# Fitting a nanobody to an acidic face of SMI1

This site on the cell wall assembly regulator SMI1 poses a mixed chemical problem. Its helices and loops carry many carboxylates, interspersed with hydrophobic side chains and exposed glycine backbone. A binder has to cover the greasy parts without leaving the polar groups stripped of water and short of partners. Every binding outcome here is a prediction drawn from a modeled complex, so neither structures nor outcomes are measured.

Target sequence: MRKLNAKVARAVDRQWRRIEAWLKTNAPRSHRTLGKPGEPEVIAAAEAEMGSLFPDDLRASLLRHDGVVHLDDVGAFGFLGNSNASVREIRDTWRQLCLIDDEDDGTQGFTDPRTEWWDGRMLPFGSDGLGNHLVVDSVKRDVGDTDHEGVMSFTPGGVRIRSYYALLKATADAMEDGGTIGYWKPEAVAGVLRWKAL

Starting nanobody (VHH): QVQLQESGGGLVQPGGSLRLSCAASGDLRLFLSMGWYRQSPGKQRELVATIETFGRTYHVYSVKGRFTISRENAKNAWYLQMNSLKPEDTGVYYCHAERARRPDSWGQGTQVTVSS

The two are predicted to dock like this:
Amino acid sequence: MRKLNAKVARAVDRQWRRIEAWLKTNAPRSHRTLGKPGEPEVIAAAEAEMGSLFPDDLRASLLRHDGVVHLDDVGAFGFLGNSNASVREIRDTWRQLCLIDDEDDGTQGFTDPRTEWWDGRMLPFGSDGLGNHLVVDSVKRDVGDTDHEGVMSFTPGGVRIRSYYALLKATADAMEDGGTIGYWKPEAVAGVLRWKAL
Amino acid sequence: QVQLQESGGGLVQPGGSLRLSCAASGDLRLFLSMGWYRQSPGKQRELVATIETFGRTYHVYSVKGRFTISRENAKNAWYLQMNSLKPEDTGVYYCHAERARRPDSWGQGTQVTVSS
């Protein structure tokens, strides 16, 4: 089993503790949606099937919270207007997007895989429920998003987010300071986390 | 080309329940999103809820805790269970499905009327 970098794991845990504390105080209904710890062997199986390694920061995060618990009356936790995916949901989303992309003959011209509709090296860790996903590029390690009608972009919310860890830290900072990530602002409304687009 | 057919609409008193069904003619694995929209008199069509292939759901704030979207892959169908209905839920409900770079699929609509 591939070793997890201990410094990365501690850094991820620190940012999660900040997020959890804010949720517990301000959005306790969303706090209840944080998933249970993920399983190392489930992550390894997903990596083997997908042919891509999960960066250590994403892997550490999944080992703390494997997606979300879906509750009837509460929006599930996530970033930038998305809900977090479990390892199983990442793999299943990847399968679906690859299936759809294979049936759509997008072989016109040579292009950068990061500006296509989809590329199988992406790790879809979030979903907005409307066909769009937050991704980590397994090669470049930064955060991007897909668009069901267009091409991927690596400026989520209009800004560069250089890693999954950077997303965690930026979220914790915005929560504590009442700030933003690009044009996204995390807010608490009636005990529920909401992401306002400015 | 996917065809969608709604059923289950009707007249109900406030506080009542209805279950809407959407039957699809195609493989649900090829949809990015499946959902329900509604159009109230004099308003634009609005999203109510969506469900993804692996079962993740989203509900707009105004229906959370009252409505539940679900799906049955074996029947190529998805559903909207509507509880604690209010007069403001009155409208035409449309099932909807999305595919990448393809026209959206819409049902013809089913009327839901919540009136005392």

Numbering runs sequentially along each chain and follows no antibody scheme. Residues belong to the binder unless marked as the target's. Each variant is built on and compared with the current lead, initially the starting nanobody.

## CDR2 and its neighboring loops

Here's the takeaway for T53→Q + R56→F: predicted binding deteriorates sharply. In the current lead's CDR2, T53 hydrogen-bonds to target Q96. R56 forms a salt bridge with target E89, rests against target H70 and bonds to the backbone of target S83 and N84. The variant has no reliable modeled placement, so its contacts are unknown. Phenylalanine cannot make arginine's polar bonds, and glutamine may be too long for position 53, but the two effects can't be separated.

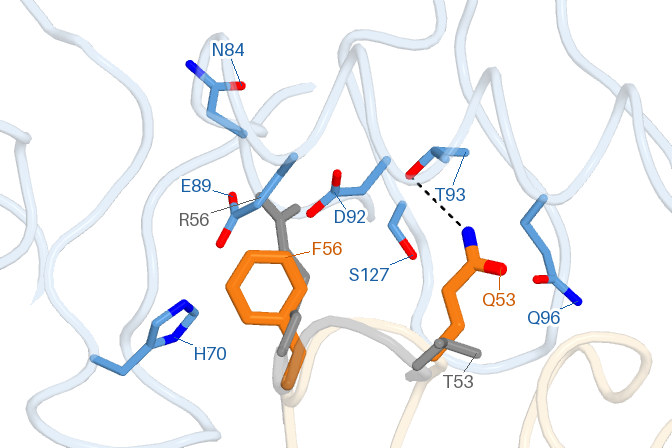
R56→F and T53→Q near target H70, E89 and Q96, with old side chains gray, new ones orange and target residues blue. Each close-up shows one of several predicted models, with close polar atoms joined by dashes; the text counts only contacts that most of the models share.

The L32→I + R101→N variant looks, in the prediction, like a far worse binder than the current lead. L32 in CDR1 sits against target I100, W117 and H148, while R101 in CDR3 lies on target W117 and pairs with target D104. No trustworthy complex emerges after the edits. Isoleucine branches closer to the backbone and may fit the patch poorly, while asparagine lacks arginine's reach and charge.

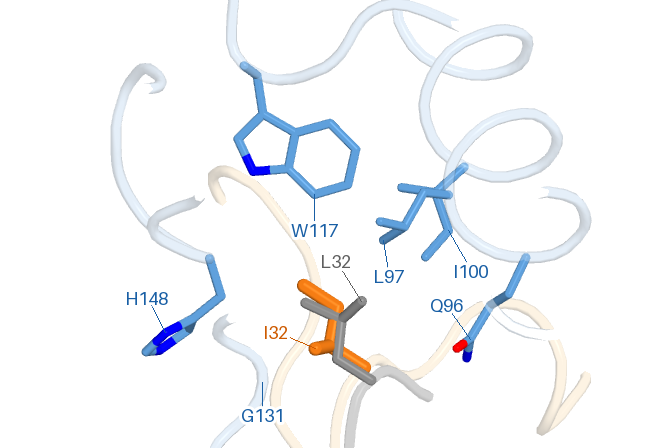
L32→I beside target I100, W117 and H148.

Basically, R29→T + T53→H + R56→H pushes predicted binding downward. Position 29 keeps its bond to target Q96, which uses backbone, and H53 also bonds to that glutamine. H56 hydrogen-bonds to target H70 and E89 but lacks arginine's salt bridge and backbone bonds. Elsewhere, E98 trades its hydrogen bond to target H148 for one to the backbone of target G131. Extra bulk at 53 or the rearranged polar network could be responsible.

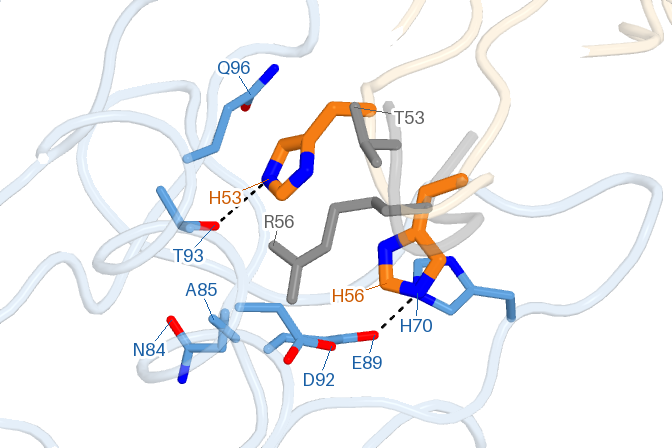
R56→H and T53→H with target H70, E89 and Q96.

## Along the target's helices and glycine loop

For L30→I + F54→M + R101→P, the takeaway is that modeled binding deteriorates badly. In the current lead, L30 touches target L99 and E103, and F54 lies across target E89, D92 and T93. The variant cannot be placed with confidence. Methionine replaces a flat ring with a flexible chain, and proline removes the charge that pairs with target D104 while constraining CDR3. Any of the three edits could contribute.

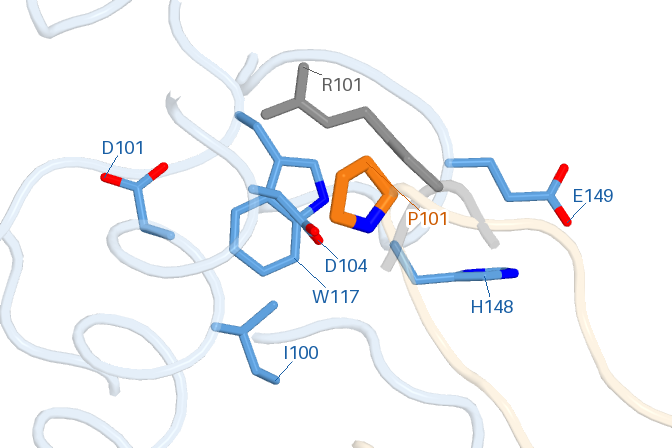
R101→P near target D104, W117 and H148.

The F31→L + T50→M + R102→Y variant looks like a much weaker predicted binder than the current lead. Beforehand, F31 makes a backbone hydrogen bond to target Q96, T50 bonds to the backbone of target G129, and R102 only grazes target D104. The new arrangement is uncertain. One plausible problem is that methionine puts a longer side chain, with no hydroxyl, against the target's loop.

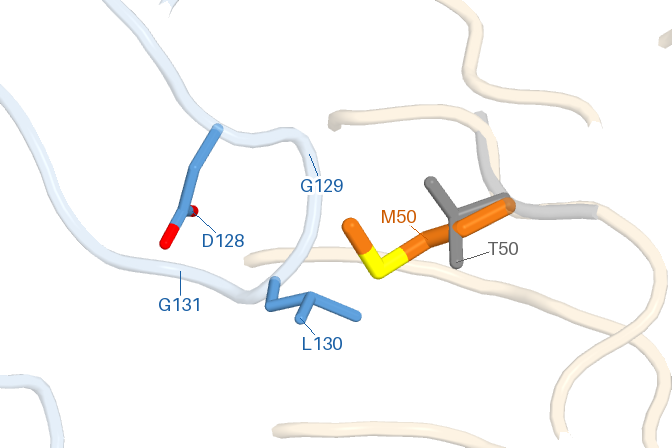
T50→M beside target D128 through G131, with the variant overlaid on the earlier design's pose.

Basically, T53→S + D104→G pushes computed binding strongly upward. S53 keeps the hydrogen bond to target Q96 with one methyl group fewer. The binder's D104 has no stable target contact, and its replacement G104 just brushes target E149. These contacts don't explain so large a gain. Removing a negative charge near an acidic surface may help, as may an easier fit at 53. Both edits carry forward into the current lead.

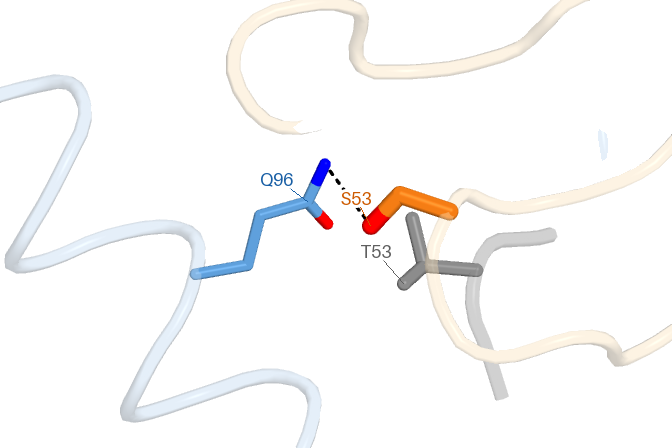
T53→S next to target Q96.

## CDR3 and the loops facing it

The takeaway for E52→H + R101→S is a steep fall in predicted binding. E52 hydrogen-bonds to target S127. In the current lead, R101 now forms salt bridges with target D101 and D105, leans on target W117 and shares a backbone-to-backbone bond with target H148. The variant finds no dependable binding position. Serine cannot replace those salt bridges, and histidine may not match glutamate's bonding geometry.

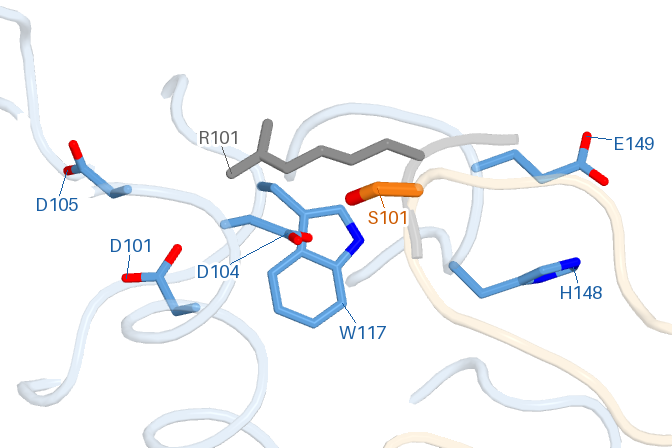
R101→S among target D101, D105, W117 and H148.

The E98→G + R101→T variant is predicted to be a worse binder than the current lead. E98 bonds to and rests on target H148, though it sits near the like charge of target E149. G98 makes no lasting contact, and T101 only skims target D104. S33 also loses its contacts with target G129 and L130, and Y58 its bond to target S127, despite some new contacts nearby. Any relief from removing an acid seems outweighed by these losses.

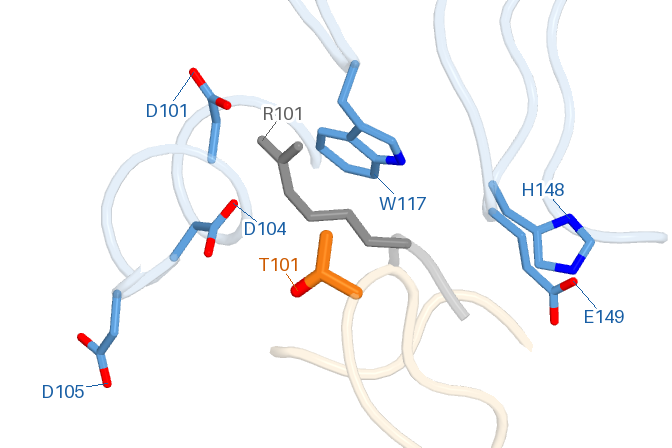
R101→T with target D101, D104, D105 and W117.

## CDR1 and the hydrophobic patches

Basically, L30→R + S33→L + R56→G pushes modeled binding upward. R30 keeps leucine's contacts with target L99 and I100 and adds a salt bridge to target E103. Arginine suits such a spot, with a hydrocarbon stem for the greasy residues and a charged tip for the acid. L33 gives up serine's bond to the backbone of target G129 but offers target L130 a nonpolar partner.

G56 abandons arginine's whole network, so that network is evidently dispensable in this combination. The binder shifts, and E52 gains a bond to the backbone of target G129 while nearing the like charge of target D128. L32 loses touch with target W117, and Y58 loses its bond to target S127. No single edit can take the credit, and all three join the current lead.

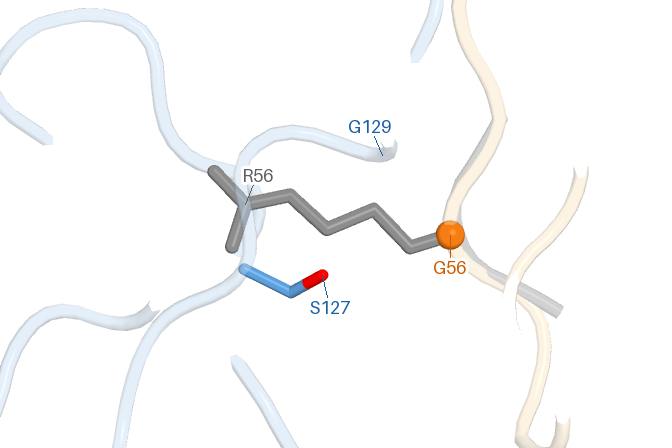
R56→G near target S127 and G129, with the old binder overlaid on the new pose.

Here's the takeaway for F31→R + L32→D + A100→L: expected binding deteriorates greatly. In the current lead, F31 bonds through backbone to target Q96, L32 covers target I100 and H148, and A100 touches target W117. The variant yields no convincing complex. Aspartate at 32 is a natural suspect, since burying a carboxylate against isoleucine is costly, though the other edits may also hurt.

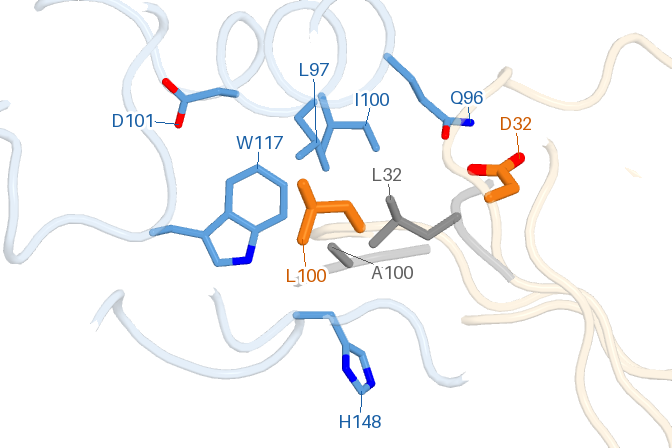
A100→L and L32→D near target I100, W117 and H148, with the variant overlaid on the earlier design's pose.

The L33→W + F54→L variant looks, as modeled, like a far worse binder than the current lead. W33 still touches target L130 and adds a bond to its backbone. L54 retains target D92 and T93 but loses phenylalanine's contact with target Q96. Meanwhile, E52 and Y58 lose contacts along target G129 through G131. Tryptophan may crowd its neighbors off that loop, and leucine may cover the helix less well.

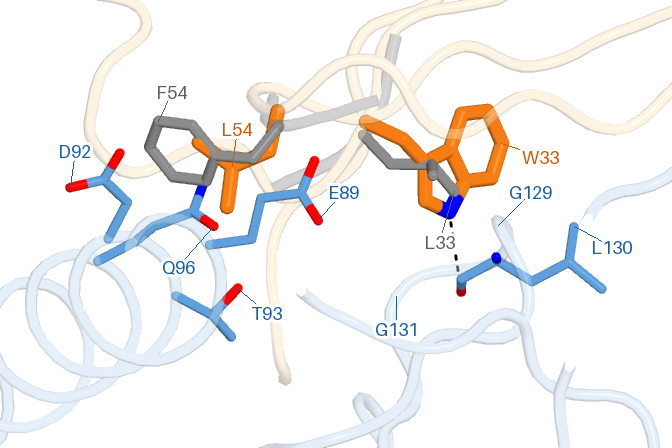
F54→L and L33→W with target D92, T93, Q96 and L130.

Basically, L32→E + G55→A pushes predicted binding far downward. L32 contacts target I100 and H148, whereas G55 hardly reaches target H70. With no reliable structure for the variant, the cause is an inference. An acid again lands on a largely nonpolar patch, and alanine could also restrict a CDR2 backbone shape that glycine allows.

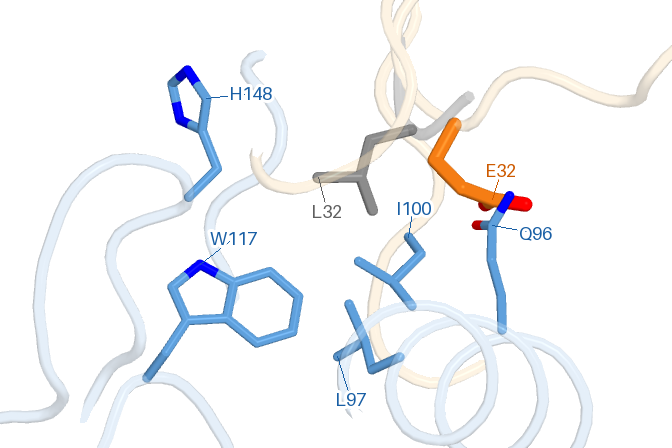
L32→E facing target I100, W117 and H148, with the variant overlaid on the earlier design's pose.

For L28→H + R30→F + F54→D, the takeaway is a large drop in computed binding. L28 makes only glancing contact with target Q96, but R30 pairs with target E103, and F54 covers target D92, T93 and Q96. Where the variant would sit is unclear. Phenylalanine at 30 cannot form the salt bridge, and aspartate at 54 would probably be repelled by target D92.

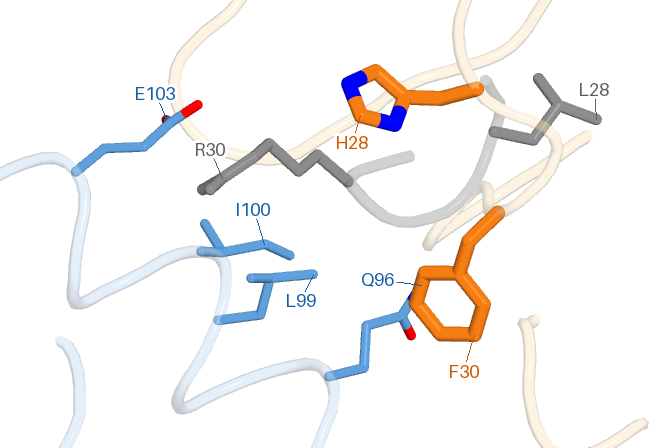
R30→F and L28→H near target Q96, L99 and E103, with the variant overlaid on the earlier design's pose.

## Where CDR1 and CDR3 meet

The L32→P + A100→P variant looks like a better predicted binder than the current lead. P32 keeps leucine's contacts with target I100 and H148. P100 reaches both of those as well as target W117, alanine's only partner. E98 again rests against target H148, although F31 loses its backbone bond to target Q96. The compact, nonpolar rings may fill this patch well and stiffen the loops, but their separate contributions are unknown. Both prolines carry forward.

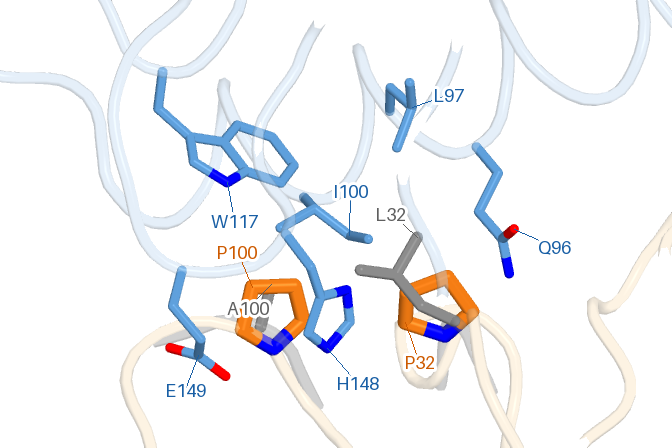
L32→P and A100→P against target I100, W117 and H148.

Basically, R29→N + R102→N moves predicted binding almost nowhere. N29 retains the backbone bond to target Q96 but loses arginine's contact with target L99. R102 forms a salt bridge with target D104 in the current lead, and N102 only grazes that residue. These contacts may be worth little because water competes for them. Neither edit is kept.

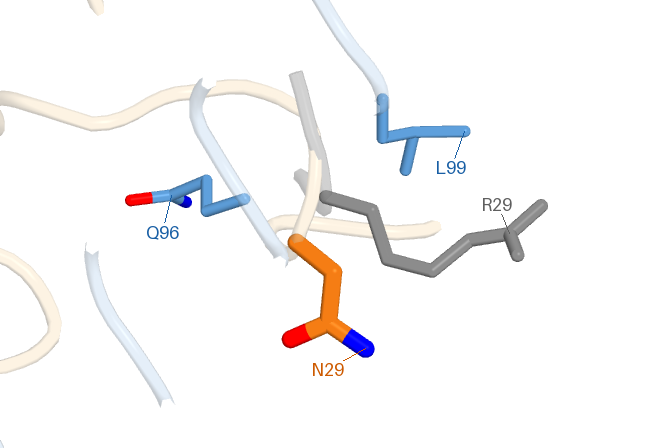
R29→N beside target Q96 and L99.

## The whole interface

The best design carries L30→R + L32→P + S33→L + T53→S + R56→G + A100→P + D104→G. It is predicted to bind far better than the starting nanobody, and its interface is modeled with confidence.

Final sequence: QVQLQESGGGLVQPGGSLRLSCAASGDLRRFPLMGWYRQSPGKQRELVATIESFGGTYHVYSVKGRFTISRENAKNAWYLQMNSLKPEDTGVYYCHAERPRRPGSWGQGTQVTVSS

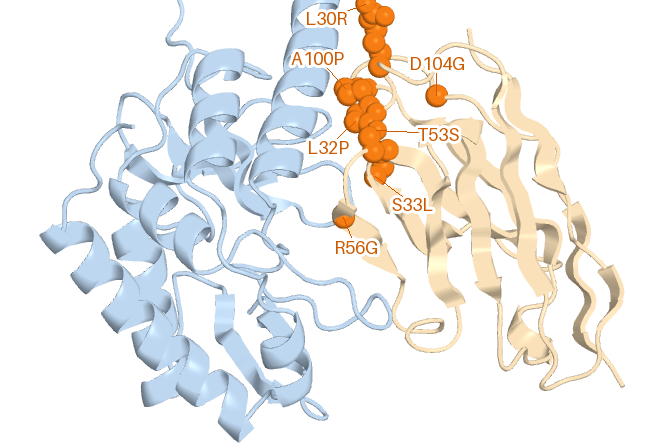
The final complex, with the target pale blue, the binder pale orange and side chains that differ from the start shown as orange spheres.

The predictions favor compact nonpolar residues at binder positions 32 and 100, against the patch formed by target I100, W117 and H148. Along the helix, they favor arginine at 30 for target L99, I100 and E103, a small hydroxyl residue at 53 for target Q96, and phenylalanine at 54. The stretch from target S127 to G131 takes hydrogen bonds from T50 and E52, with L33 and Y58 covering target L130.

In CDR3, the favored design drops the binder's acid at 104, pairs R99 with target E103 and keeps R101 on target W117. Every variant replacing R101 fares worse, whereas the arginines at 29, 56 and 102 appear expendable in the right combination.

The predictions disfavor acids at 32 or 54, larger side chains at 50 or 53, and tryptophan at 33. Because every variant combines edits, these preferences are inferences about combinations and remain untested one residue at a time.